Student: The target is a phage gp6-like head-tail connector protein from Enterococcus, with this sequence: MNDSLLTLFKQRMRIGYDTDDENLKAILESSVSAIEKLTGSDNLTDPAIRELVIERSRYVYNDSLEFFYDNFINDLGTASIANLKKAVTDDEANV

The starting design is an 81-residue minibinder: SSEEKELAMKALLGAAQVIKKYVVKELGIRDEEKIKKLLSTLMERILERAKEEGVEVDDPDEAMDKVMPIAEKVLKEDMAE

Predicted complex (target, then binder):
Amino acid sequence: MNDSLLTLFKQRMRIGYDTDDENLKAILESSVSAIEKLTGSDNLTDPAIRELVIERSRYVYNDSLEFFYDNFINDLGTASIANLKKAVTDDEANV
Amino acid sequence: SSEEKELAMKALLGAAQVIKKYVVKELGIRDEEKIKKLLSTLMERILERAKEEGVEVDDPDEAMDKVMPIAEKVLKEDMAE
């Protein structure tokens, strides 16, 4: 798990302690997998993918996951099309 | 309808993924106009098949698990010409 992703997520959630880090990492890993399944990308250097991972993780943490997909359905579609377009233009041709 | 919009989005996601995997990455086809038209065509056909199979959108992970095999079948049929 990328430590900077965990740090960013904790900042977004205003979590100032480390004792829940294993749980938070598990949530983030689940979200990376779910966003890859939905968009075809796990590229966390892409801000759009990173933001979707963090937002899904926030909804999981707050026991609100059932609302995430309705609220982000357009962003998921846009990220998926952008991911295909990058592959076509060789930005991610070998990934 | 809201349910149809959600299923259409999943069909679009599925079409994009199978085009990337099988058309762009495996076959090396990078004609943007052809890919754009293929994406639209596959999305419509995948959506129609998903509706016929009764794919429900209540669980997004389960919906994609059912949509992805449909997307692969539709693409395979399209490429069989």

What is the site like?

Tutor: It is mostly helical. One part of it runs from target Ala34 through Lys37, Leu38 and Thr39 to Gly40 in a loop. Another offers Tyr69, Ile73, Leu76, Ile81, Leu84, Ala87 and Val88, a largely nonpolar surface interrupted by Asp70, Ser80 and Asn83. The structures and effects we discuss all come from a prediction model, with no binding measured.

Student: What does A16V do, in the binder's first helix?

Tutor: It is predicted to weaken binding relative to the start. Neither design can be placed on the target with confidence, so contacts cannot say why. The start remains the reference, meaning the best design so far.

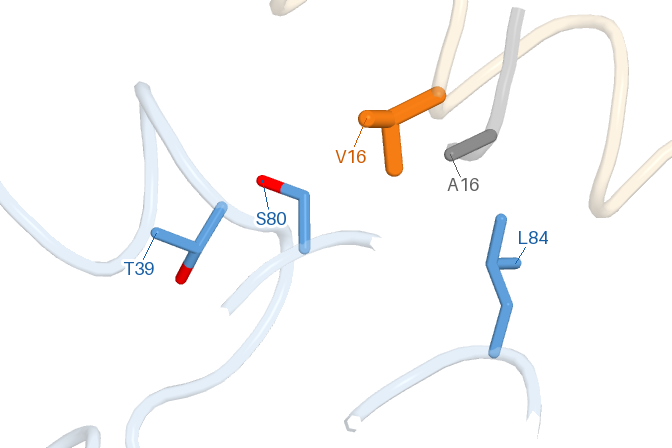
A16V near target Thr39, Ser80 and Leu84, with the old side chain in gray, the new one in orange and target residues in blue. The close-ups each come from a single predicted structure, whose polar contacts are dashed; the description keeps to bonds found in a majority of the models.

Student: And D61V, in the third helix?

Tutor: This substitution is predicted to strengthen binding greatly. With Asp61 the binder has no reliable placement, whereas Val61 rests against target Ala34 and Lys37. A small nonpolar side chain probably suits the alanine methyl and the lysine's hydrocarbon stem better than a carboxylate, which is costly to bury. D61V becomes the reference.

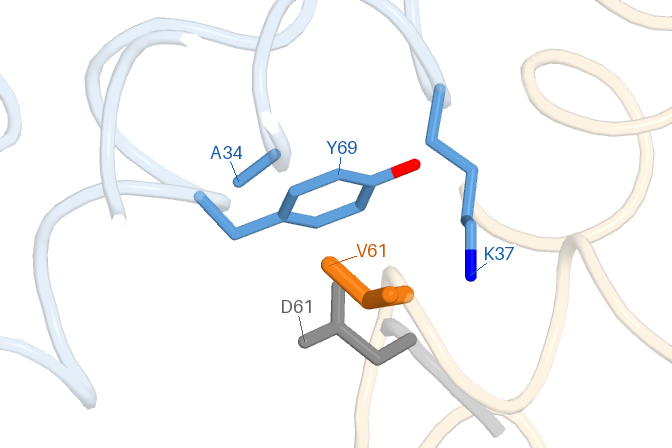
D61V with target Ala34, Lys37 and Tyr69.

Student: What about D65W, a turn further along?

Tutor: It is predicted to be strongly deleterious. Binder Asp65 lies against target Lys37 and forms a salt bridge with it, while with tryptophan the arrangement of the complex becomes uncertain. The lost charge pair, the added bulk or both could be responsible. Asp65 stays.

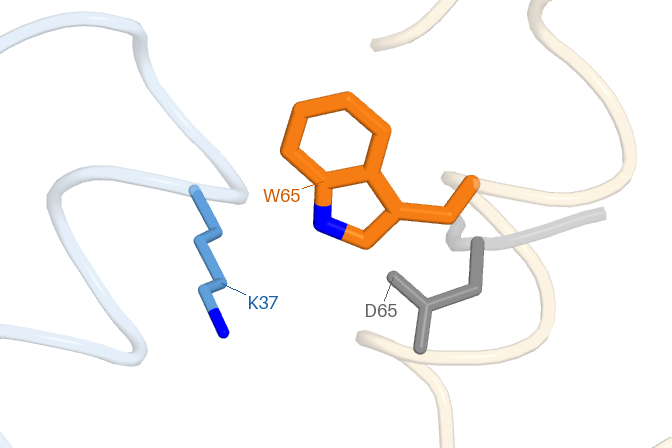
D65W with target Lys37.

Student: How does Q17T fare, in the first helix?

Tutor: Binding is predicted to weaken sharply. Binder Gln17 hydrogen-bonds to the backbone of target Lys37 and Leu38 and sits against Gly40, but the threonine variant has no dependable docking position. Threonine may be too short to span the gap, and its branching near the backbone is less suited to a helix. We keep Gln17.

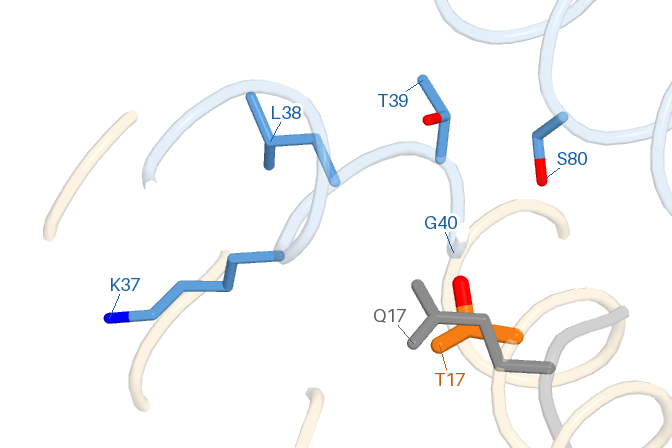
Q17T with target Lys37, Leu38, Thr39, Gly40 and Ser80.

Student: What happens with M9L, earlier in that helix?

Tutor: It is predicted to be neutral. Methionine and leucine both lean on target Ile73, so a nonpolar side chain of about this size seems sufficient. The reference retains Met9.

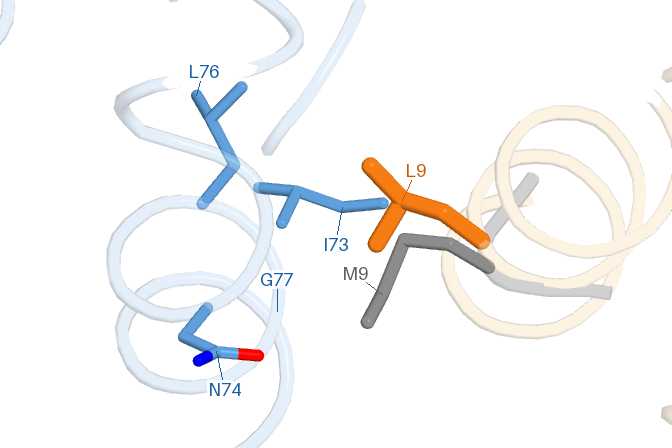
M9L with target Ile73, Asn74, Leu76 and Gly77.

Student: And K20I, also in the first helix?

Tutor: That is predicted to weaken binding a great deal. Binder Lys20 hydrogen-bonds to target Asn83 and lies along Ala87, and with isoleucine the binder's placement is no longer trustworthy. Lysine combines a flexible nonpolar stem with a charged tip, which plausibly fits this mixed surface better than a short, branched hydrocarbon. Lys20 stays.

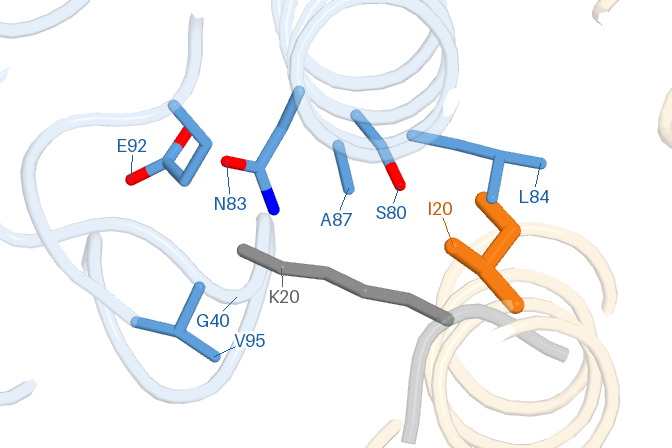
K20I, laid onto the reference's pose, with nearby target residues including Ser80, Asn83, Leu84 and Ala87.

Student: What does K10L do in the same helix?

Tutor: It is predicted to be beneficial. Binder Lys10 has no consistent partner on the target, while Leu10 just grazes target Leu38. So light a contact explains little, though leucine may also favor the helix or remove a charge from a nonpolar edge. The reference is now K10L/D61V.

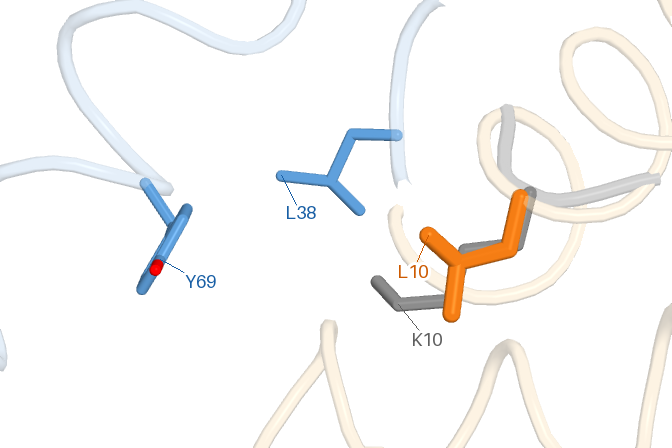
K10L with target Leu38 and Tyr69.

Student: How about L39M, in the second helix?

Tutor: Predicted binding is essentially unchanged. Binder Leu39 only brushes target Ile81, and methionine makes no lasting contact, so there seems little to lose here. Leu39 is retained.

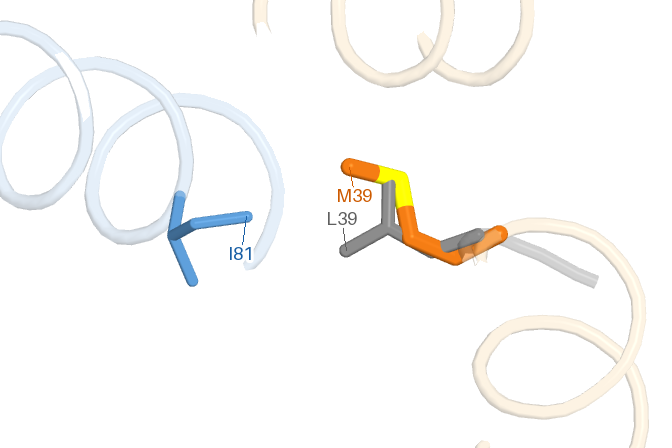
L39M with target Ile81.

Student: What does A16L do in the first helix?

Tutor: This variant is predicted to be neutral. Binder Ala16 lightly touches target Ser80 and Leu84, while leucine makes fuller contact with Ser80 and reaches Ile81. There appears to be room for it, but filling that room brings no clear advantage, and Ala16 stays.

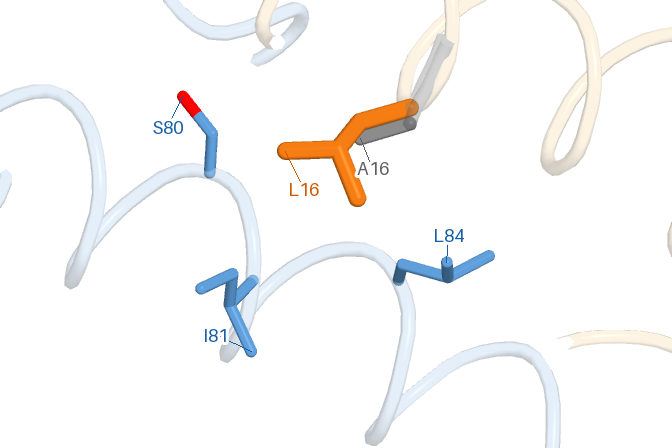
A16L with target Ser80, Ile81 and Leu84.

Student: And A16Y?

Tutor: Tyrosine there is predicted to be deleterious. Like leucine, it meets target Ser80 and Ile81, and binder Met64 gains a contact with target Leu38, so the contacts don't explain the decline. Perhaps the rigid ring fits awkwardly. Size alone is no rule, since the smaller valine also loses out, albeit in the starting design. We keep alanine.

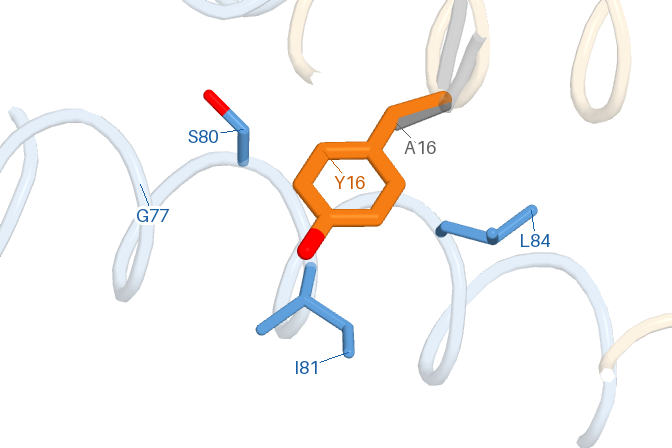
A16Y with target Gly77, Ser80, Ile81 and Leu84.

Student: What about M64Q, in the third helix?

Tutor: It is predicted to leave binding about the same. Binder Met64 rests on target Lys37, whereas glutamine rests on Leu38. Elsewhere, binder Ser2 gains a hydrogen bond to target Asp70, and binder Met9 reaches target Leu76. In exchange, the binder loses Gln17's contact with target Thr39, Lys20's hydrogen bond to Asn83 and Arg30's to the Ala87 backbone. These shifts may offset one another, and the reference is unchanged.

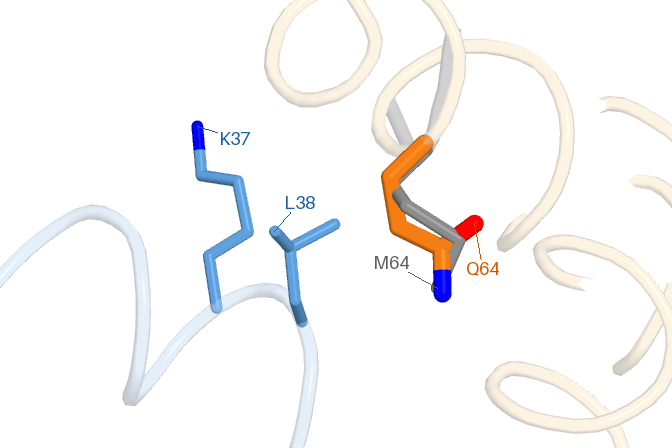
M64Q with target Lys37 and Leu38.

Student: And M64R at the same position?

Tutor: That too is predicted to be neutral. Arginine hydrogen-bonds to the backbone of target Lys37 and lies against Leu38. Binder Ser2 and Met9 make the same gains as with glutamine, and Ala16 settles against target Leu84, but binder Gln17 and Val61 lose touch with target Thr39 and Lys37 respectively. Position 64 seems to accept long, flexible side chains of varied polarity. Met64 stays.

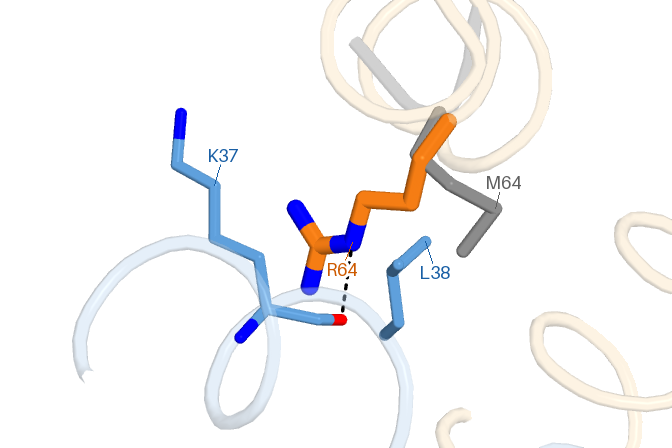
M64R with target Lys37 and Leu38.

Student: How does R30K fare, in the loop after the first helix?

Tutor: No real change in binding is predicted. Binder Arg30 hydrogen-bonds to the backbone of target Ala87, Val88 and Asp90 and leans on Val88. Lysine keeps only the packing against Val88, which suggests those bonds add little, perhaps because water competes for them. The reference keeps Arg30.

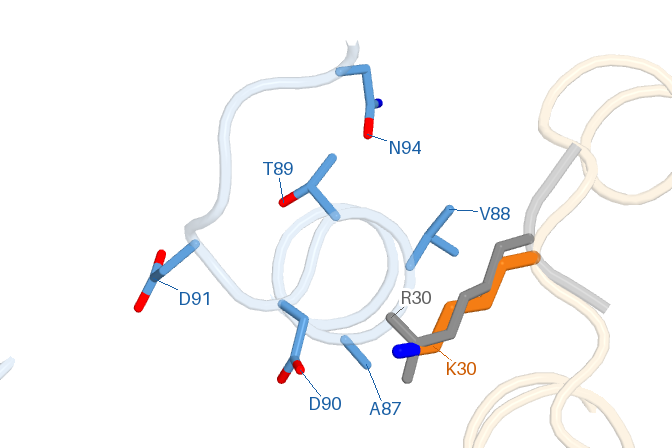
R30K with target Ala87, Val88, Thr89, Asp90, Asp91 and Asn94.

Student: What about K73E, in the third helix?

Tutor: The charge reversal is predicted to be neutral. Neither lysine nor glutamate at binder position 73 engages the target consistently, which is probably why. It is not carried forward.

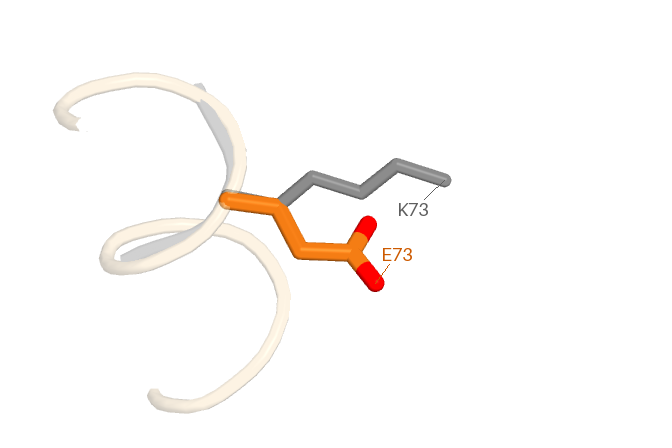
K73E, with no target residue close enough to be drawn.

Student: What does Q17Y do, back in the first helix?

Tutor: It is predicted to make little difference to binding. Tyrosine holds no stable contact, giving up glutamine's hydrogen bonds to the target's Lys37 and Leu38 backbone and its fit against Thr39 and Gly40. Binder Lys20 also loses its bond to target Asn83, and Val61 its contact with target Leu38, while binder Ser2 and Met9 again pick up target Asp70 and Leu76.

So glutamine's hydrogen bonds look dispensable, at least in this reference. Threonine's poor result may owe more to its shape, or to its being tried without Leu10. Gln17 stays.

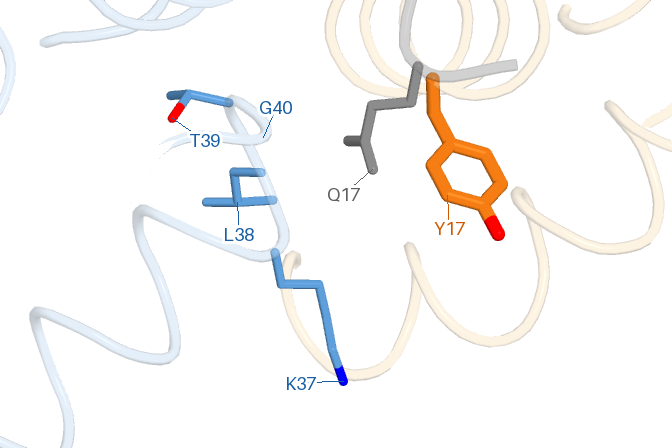
Q17Y with target Lys37, Leu38, Thr39 and Gly40.

Student: And L13N, a turn earlier?

Tutor: It is predicted to strengthen binding. Binder Leu13 simply rests against target Leu38. Asparagine hydrogen-bonds to the Leu38 backbone and to target Ser80, against which it also sits, linking the two parts of the site. Its amide plausibly satisfies polar groups that leucine cannot. Further along the helix, binder Ser2 bonds to target Asp70, and binder Glu6 bonds to that residue's backbone and meets target Ile73, so improved seating may contribute. This variant becomes the reference.

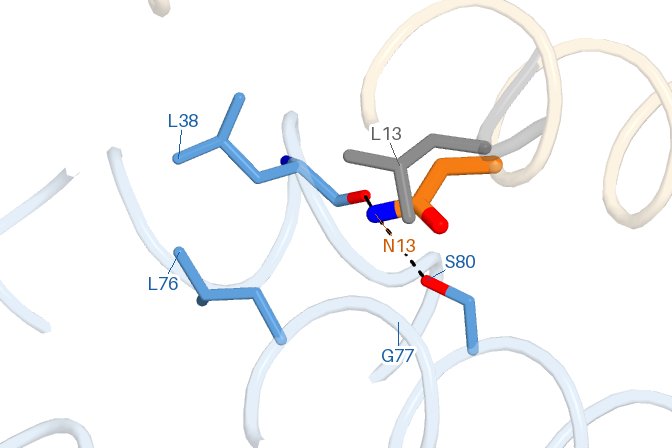
L13N with target Leu38, Leu76, Gly77 and Ser80.

Student: Which design comes out best overall?

Tutor: K10L/L13N/D61V, which has a confidently modelled interface and is predicted to bind far better than the start. Its sequence is: SSEEKELAMLALNGAAQVIKKYVVKELGIRDEEKIKKLLSTLMERILERAKEEGVEVDDPVEAMDKVMPIAEKVLKEDMAE

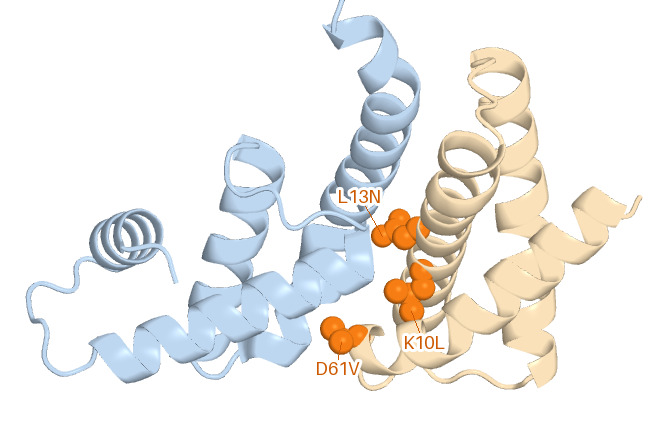
The whole final complex, with the target in pale blue, the binder in pale orange and the side chains of K10L/L13N/D61V as orange spheres.

Student: What does this target want from a binder, then?

Tutor: On the binder's third helix, the predictions favor a small nonpolar residue at 61, where valine ends up among target Ala34, Lys37, Leu38 and Tyr69, and aspartate at 65 to pair with Lys37. On the first helix they favor asparagine at 13 to bridge target Leu38 and Ser80, leucine over lysine at 10, methionine or leucine at 9 against target Ile73, and lysine at 20 beside target Asn83 and Ala87. Binder Ile19, Val24 and Ile35 cover the target's nonpolar patch of Leu84, Ala87 and Val88, though no variant tests them.

The predictions argue against aspartate at 61, tryptophan at 65, threonine at 17, isoleucine at 20, and valine or tyrosine at 16, where alanine suffices. Glutamine or tyrosine serves at 17, and binder positions 30, 39, 64 and 73 tolerate the substitutions tried. Extra contact alone is not enough: what the predictions favor is a side chain whose shape and polarity match the spot it faces.